# Mutating a nanobody against a ketol-isomerase

The target is 4-deoxy-L-threo-5-hexosulose-uronate ketol-isomerase from the TACK group.

Target sequence: MRGRLIRARETRNALERLFATGDFALYHVRARRGEKYSMEAAEYERIVFSTDGALIVNNELLRVRDMIYTPRDVGLDIQAEGDANIYVAEARGFARSNQFVKRFNDAPKIESGQDCYARTIVVMISEDDPVDRFLAGYTESIGASWTSYPPHRHDGKPEAYIFYGMNPGFGVQLLMDEEGEEAHVVRDGDVVLIERGYHPNVGTSLNGIKFAWIIAAPHGARDLSVEIHPLFRSVPVKMSHLKIKETS

Starting nanobody, numbered sequentially along its chain: QVQLVETGGGLVQPGGSLRLSCTASGFTFSDSAMNWVRQAPGKGLEWLSRINWNGDSIKYADSVKGRFTISRDNAKNTLYLQMNSLQPDDTAVYFCARGIFFPEIGELFALSWGQGTQVTVSS

The two are predicted to dock like this:
Amino acid sequence: MRGRLIRARETRNALERLFATGDFALYHVRARRGEKYSMEAAEYERIVFSTDGALIVNNELLRVRDMIYTPRDVGLDIQAEGDANIYVAEARGFARSNQFVKRFNDAPKIESGQDCYARTIVVMISEDDPVDRFLAGYTESIGASWTSYPPHRHDGKPEAYIFYGMNPGFGVQLLMDEEGEEAHVVRDGDVVLIERGYHPNVGTSLNGIKFAWIIAAPHGARDLSVEIHPLFRSVPVKMSHLKIKETS
Amino acid sequence: QVQLVETGGGLVQPGGSLRLSCTASGFTFSDSAMNWVRQAPGKGLEWLSRINWNGDSIKYADSVKGRFTISRDNAKNTLYLQMNSLQPDDTAVYFCARGIFFPEIGELFALSWGQGTQVTVSS
């Protein structure tokens, strides 16, 4: 199956599983300020974030779009500091590692594409981090523009797109493979699970399209490799050839 | 401050071997994936290989697969590249780099990289 659209809803009182595919799962709750949630330690590594409110997770402050990584065998204690959509991704972890916070404002921001597919890619959890499975970040278009473009695929690396920040606009998420094509209207809080095939999207209005992306790669395959659709290989993909961020 | 220092370059005959080293300081080496890239005279950067933070994932460019071997020693903060069966078109400046690589477009978003070491393969 190419993937699934999971419509936004008001999940209250508990972290609700939005999907599970193999050992990769995503949970959500719409929390009011001061509410607390927990998950027991298990053989999972996890990422926690919110797109609209601050959190305290395991005694660490997370501002909007910050992410915290926890390795296997670490539980979660989550408190909403404001009204928030709280997301938890989990996948089986293997190696011992340490918890850490990634600040959205400190993350590498890659301007990519051009013309009608100009966008910013914010790489939060990357190959520069001691993580077993996850790669994660944010993509935000500039205006009513395409992202995840040219169309590409990475079968065997399931991915979730979690949409936010578009109201009152919306986007269109495509899912395409050899057997067919699907188009889904996406709005804030919608989630698309991508399991196979090409998955470009496009936003409307001044707010464009914005989403968190989370890849749960198989052990030993954690990288950002994609296969570009053959008919689109000549589409330029501009990004910084080299960006040195290091400051003393 | 971040420093990456490559050593081990030099002149070698076709078919020969060299081992490059890269010593890292100023960041937690054992947390980062590391890469080797090269730049031949008058050409752009070519990504060669990547090794994950704990060494459990390794990838090579097709041009060097089977001839080059990447490795790391996290206790010594050192990255290695063993280069065998060298040919004249392997002549380049070789760099180690910390960063995010996008292999399908052949681009490295480097967070830091070294000054490079020259490898020359000629009769």

All structures here are computed, and each mutation's effect is inferred from a modelled interface rather than measured.

## Ala33 to Ser, Asp56 to Ser, Pro103 to Ser, Leu111 to Tyr

The binder's Ala33 shares a backbone hydrogen bond with target Glu127, and Asp56 grazes target His219. Pro103 and Leu111 rest against the target's Ser225 and Asp128, respectively. Would these four mutations be a step backward?

Prediction: Yes, binding worsens, and the starting design remains the incumbent. The mutant has no reliable placement, and no single mutation can be blamed.

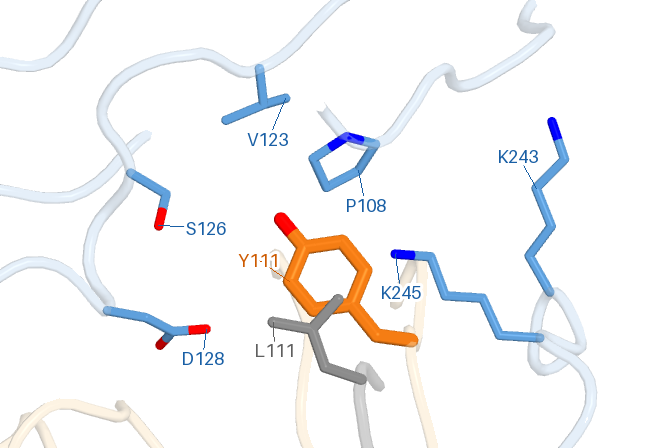
Leu111 to Tyr near target Pro108, Asp128 and Lys243, with the old side chain gray, the new one orange and target residues blue. Dashes in these pictures mark polar contacts in a single prediction; the description keeps to bonds found in a majority of the models.

## Asp31 to Leu

Asp31, in CDR1, lies against target Pro130. Does a mutant with leucine here bind less or more avidly than the incumbent?

Prediction: Less avidly, so aspartate stays. Leucine's contacts are uncertain, but this position may prefer a small polar side chain despite the neighboring proline ring.

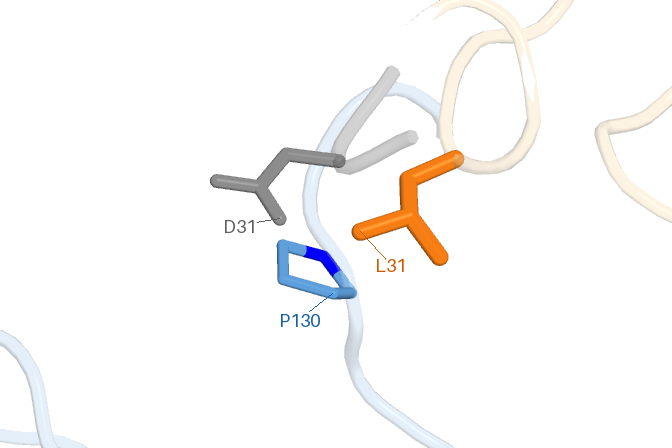
Asp31 to Leu beside target Pro130.

## Arg50 to Tyr

Arg50, in CDR2, forms a salt bridge with target Glu127. Would tyrosine hurt the binder's grip?

Prediction: Yes, it would weaken binding, and arginine is kept. No dependable pose emerges. Removing a positive charge beside an acidic patch, with no other change to compensate, is a plausible cause.

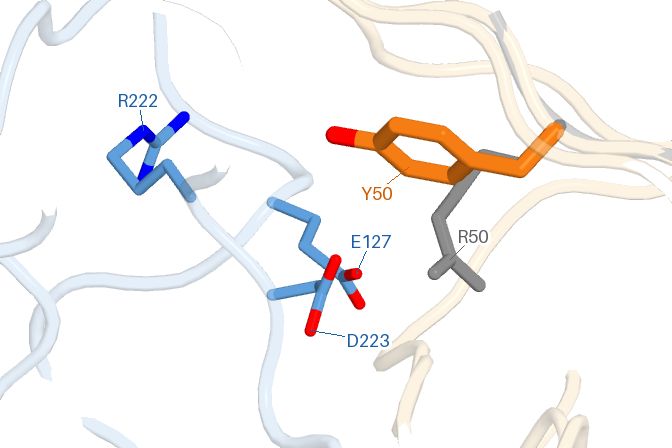
Arg50 to Tyr, overlaid on the starting pose near target Glu127, Arg222 and Asp223.

## Leu111 to Asp

Leu111, in CDR3, touches target Asp128. Could aspartate here cost the binder some of its grip?

Prediction: Yes, the grip loosens, and leucine stays. The mutant cannot be placed with confidence, but an acid facing target Asp128 would probably be repelled.

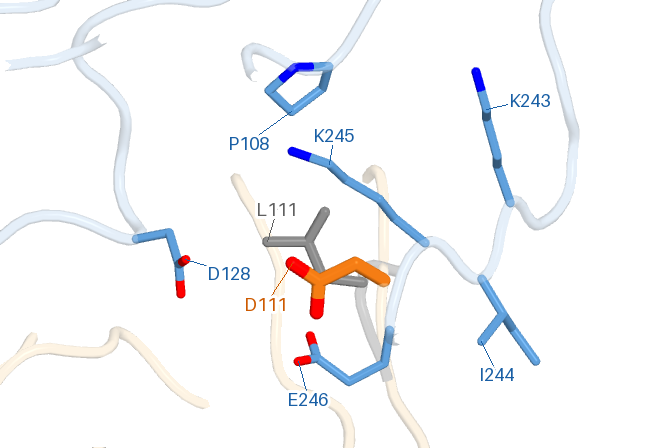
Leu111 to Asp, overlaid on the starting pose near target Asp128, Lys243 and Lys245.

## Asn52 to Tyr, Ser57 to Gln, Gly99 to Lys, Leu111 to Asp

In CDR2, Asn52 has no steady partner, while Ser57 hydrogen-bonds to the backbone of target Gly220. In CDR3, Gly99 brushes target Glu127 and Leu111 meets target Asp128. Would changing all four set the binder back?

Prediction: Yes, binding worsens, and the incumbent stands. The new contacts are unclear. Leu111 to Asp is unfavorable alone and may contribute, but the other mutations' effects cannot be separated.

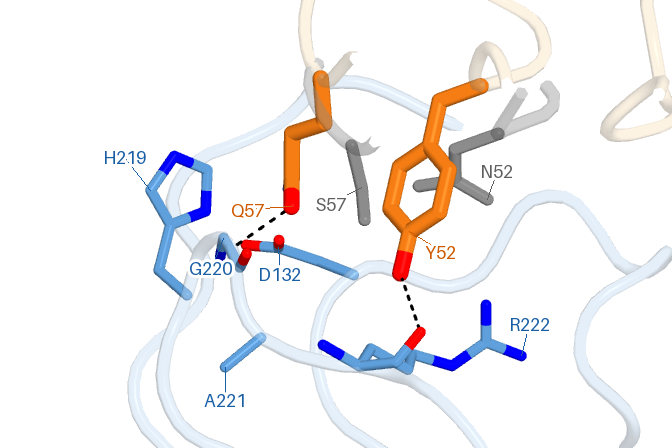
Ser57 to Gln and Asn52 to Tyr near target Asp132, His219 and Gly220.

## Ser32 to Arg, Arg50 to Trp, Ile100 to Lys, Glu104 to Leu

The binder's Ser32 hydrogen-bonds to target Asp128, and Arg50 pairs with target Glu127. Ile100 sits against target Val123 and Ser126, while Glu104 touches target Ser225 and hydrogen-bonds to the backbone of target Val226. Does this mutant bind less or more avidly than the incumbent?

Prediction: About equally avidly, and it is not carried forward. Arg32 forms salt bridges with target Asp128 and Asp129, though close to the like charge of target Lys102. Trp50 and Lys100 lean on target Glu127, and Leu104 meets target Val226 and Ile228.

Elsewhere, framework Trp113 gains a hydrogen bond to target Thr247, while the binder's Asp31 and Ala33 lose their contacts. The gains may offset the losses, including the Arg50 salt bridge.

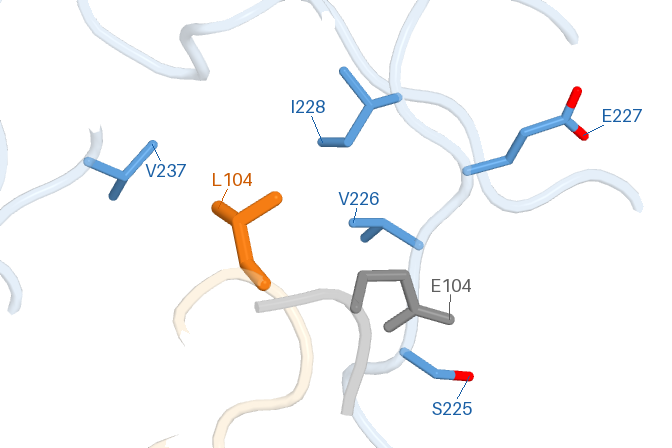
Glu104 to Leu beside target Ser225, Val226 and Ile228.

## Phe102 to Pro

Phe102, in CDR3, lies against the target's hydrophobic Leu224 and Met239. Would proline hurt the binder's grip?

Prediction: No, it would improve it, and this mutant becomes the incumbent. The pose shifts: Pro102 meets target Ile110, and Pro103 leaves target Ser225 for Ile121 and Trp213. Arg50 gives up target Glu127 for Asp223.

Proline restricts the backbone, so consecutive prolines may shape CDR3 to fit this hydrophobic surface. The benefit probably owes more to the rearrangement than to any one contact.

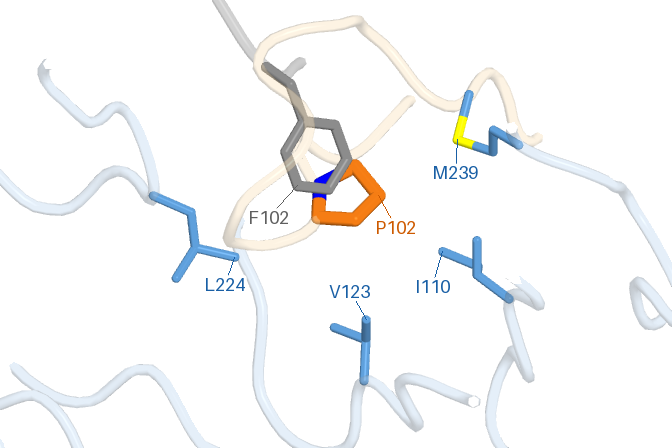
Phe102 to Pro, with the earlier binder overlaid on the mutant's pose near target Ile110, Leu224 and Met239.

## Asp31 to Ile, Asp56 to His, Lys59 to Gln, Glu104 to Gln

Asp31 still touches target Pro130, and Asp56 hydrogen-bonds to target His219 near the like-charged target Asp132. Lys59 pairs with target Asp223 and hydrogen-bonds to target Ser225. Glu104 now forms a salt bridge with target Arg119, amid the target's Ile121, Ser148 and His152. Could these mutations cost the binder some grip?

Prediction: Yes, the grip loosens greatly, and none is kept. No trustworthy pose results. Neutralizing two salt-bridging side chains is a likely cost, though the other mutations may also matter.

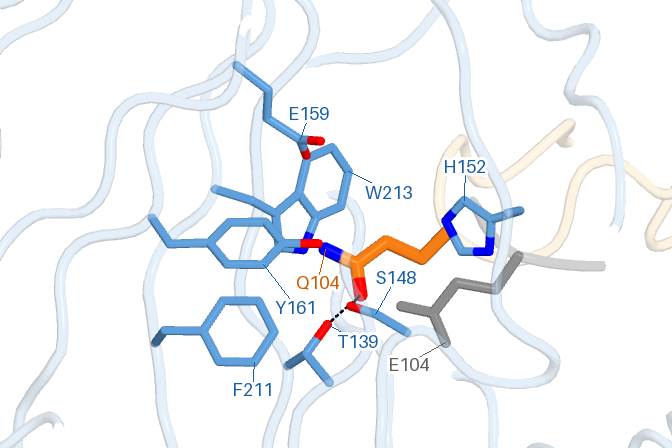
Glu104 to Gln near target Ser148, His152 and Trp213.

## Glu104 to Asp

Besides pairing with target Arg119, Glu104 hydrogen-bonds to the backbone of target Ser148. Would shortening it to aspartate be a step backward?

Prediction: No, more like standing still, and the incumbent keeps glutamate. Aspartate preserves both interactions, although the binder's Asp56 loses its hydrogen bond to target His219. This site appears to accept an acid of either length.

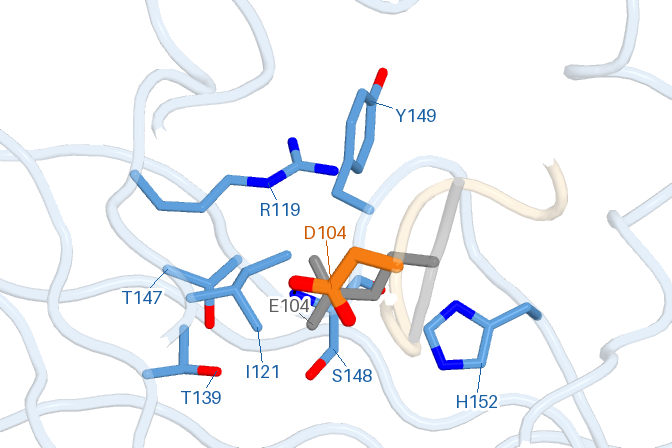
Glu104 to Asp among target Arg119, Ile121, Ser148 and His152.

## Pro103 to Gly

Pro103, in CDR3, nestles against target Ile121, Trp213 and Leu224. Does the glycine mutant bind less or more avidly than the incumbent?

Prediction: Far less avidly, so proline stays. The mutant's placement is uncertain. Glycine removes the nonpolar ring and frees the backbone, which probably sacrifices both packing and loop shape.

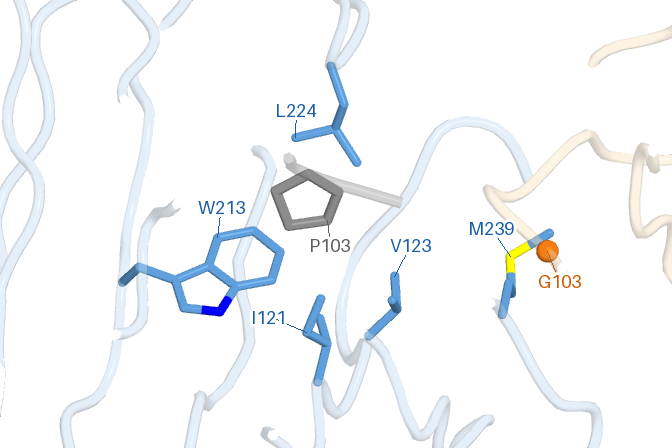
Pro103 to Gly, overlaid on the preceding pose near target Ile121, Trp213 and Leu224.

## Ala33 to Lys, Ile100 to Gln, Pro102 to Met, Leu111 to Tyr

The binder's Ala33 bonds backbone to backbone with target Glu127, and Ile100 touches target Val123 and Ser126. Pro102 meets target Ile110, and Leu111 meets target Asp128. Would these larger side chains hurt the binder's grip?

Prediction: Yes, they would weaken binding sharply, and the incumbent stands. There are no reliable contacts to explain this. Crowding and the loss of Pro102 are both possible causes.

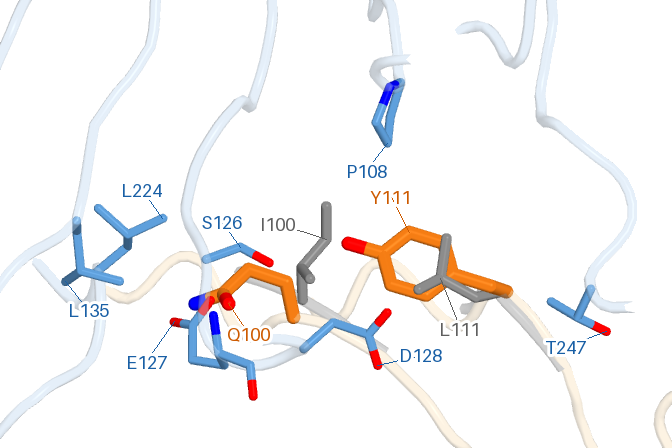
Leu111 to Tyr and Ile100 to Gln, overlaid on the preceding pose near target Ser126, Glu127 and Asp128.

## Asp31 to Asn, Glu104 to Asp, Ile105 to Thr, Phe109 to Trp

Asp31 rests on target Pro130, and Glu104 pairs with target Arg119. Further along CDR3, Ile105 touches target Ile121, Val237 and Met239, while Phe109 touches target Ile110, Met239, His241 and Ile244. Could these mutations cost the binder some grip?

Prediction: No, the grip tightens, and all four enter the incumbent. Asn31 stays on target Pro130, and Asp104 keeps the salt bridge while making a backbone hydrogen bond to target His152. Thr105 touches target Val237, and Trp109 lies against target Pro108 and Ile110. Lys59 loses its salt bridge to target Asp223.

These contacts do not clearly explain the gain. Glu104 to Asp alone changes little, which points to the other mutations or to the combination.

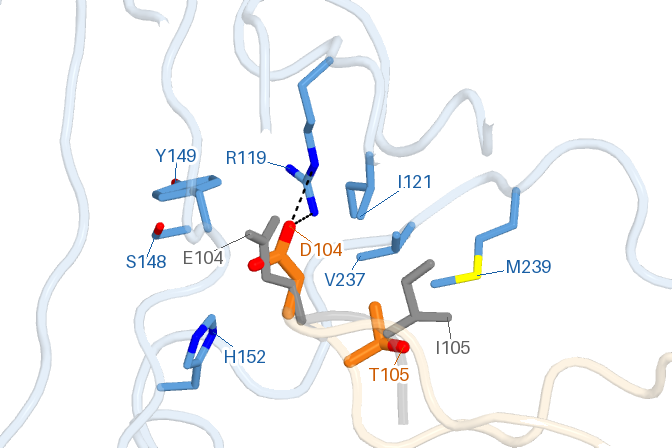
Glu104 to Asp and Ile105 to Thr near target Arg119, His152 and Val237.

## Asp56 to Glu, Ile100 to Val, Pro103 to Gly, Leu111 to Phe

Asp56 hydrogen-bonds to target His219, and Ile100 meets target Val123 and Ser126. Pro103 sits against target Ile121 and Trp213, and Leu111 against target Asp128. Would this mutant be a step backward?

Prediction: Yes, binding worsens greatly, and the incumbent is unchanged. The pose is unresolved. Pro103 to Gly is the leading suspect, given its large effect alone, although the others are not cleared.

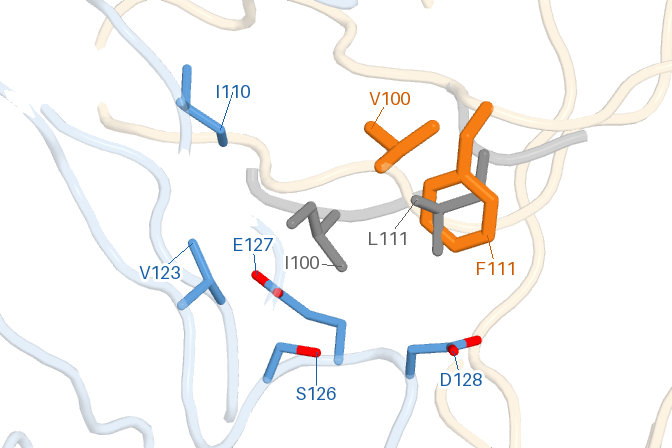
Ile100 to Val and Leu111 to Phe, overlaid on the preceding pose near target Val123, Ser126 and Asp128.

## Arg98 to Tyr

Arg98, at the base of CDR3, forms a salt bridge with target Asp128. Does the tyrosine mutant bind less or more avidly than the incumbent?

Prediction: Far less avidly, so arginine remains. No convincing pose appears, but a neutral ring cannot replace the charge pairing, which probably helps anchor the binder to this acidic loop.

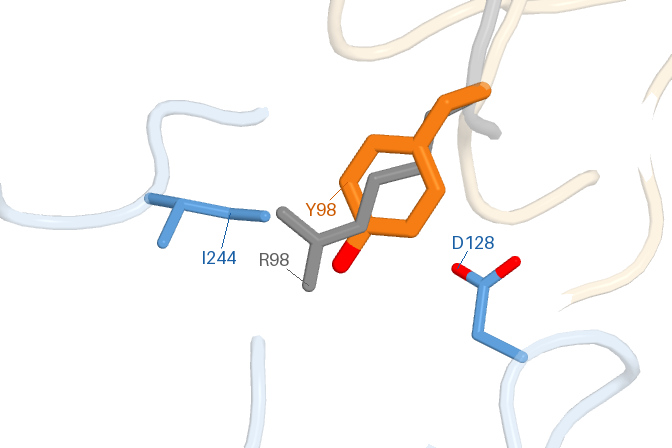
Arg98 to Tyr near target Asp128 and Ile244.

## What does this target want from a binder?

The best design carries Asp31 to Asn, Phe102 to Pro, Glu104 to Asp, Ile105 to Thr and Phe109 to Trp. It is predicted to bind far better than the starting nanobody, with moderate confidence in its modelled interface.

Final sequence: QVQLVETGGGLVQPGGSLRLSCTASGFTFSNSAMNWVRQAPGKGLEWLSRINWNGDSIKYADSVKGRFTISRDNAKNTLYLQMNSLQPDDTAVYFCARGIFPPDTGELWALSWGQGTQVTVSS

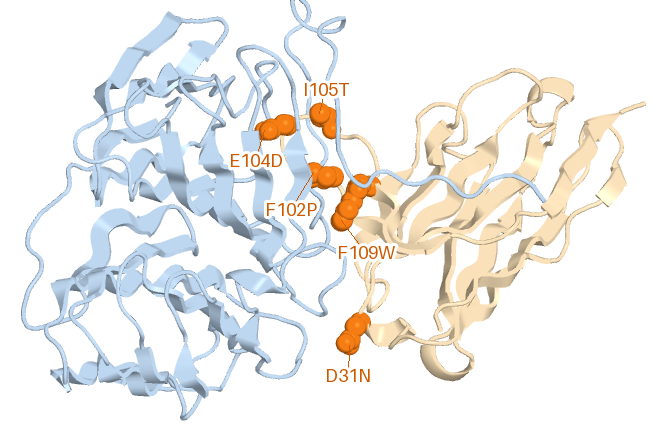
The final complex, with the target pale blue, the binder pale orange and side chains that differ from the start as orange spheres.

The predictions favor a CDR3 with prolines at 102 and 103, set against the target's hydrophobic Ile110, Ile121, Trp213 and Met239. Next to them, either acid at 104 can pair with target Arg119. Asn31, Thr105 and Trp109 are supported only as part of a group.

The target's acidic loops favor positive partners, with Arg98 facing target Asp128 and Arg50 facing target Asp223. The binder's small Ser32, Ala33 and Ser57 add hydrogen bonds, though none is tested alone.

The predictions disfavor glycine at binder position 103, tyrosine at 50 or 98, leucine at 31, and aspartate at 111, where it would face another acid.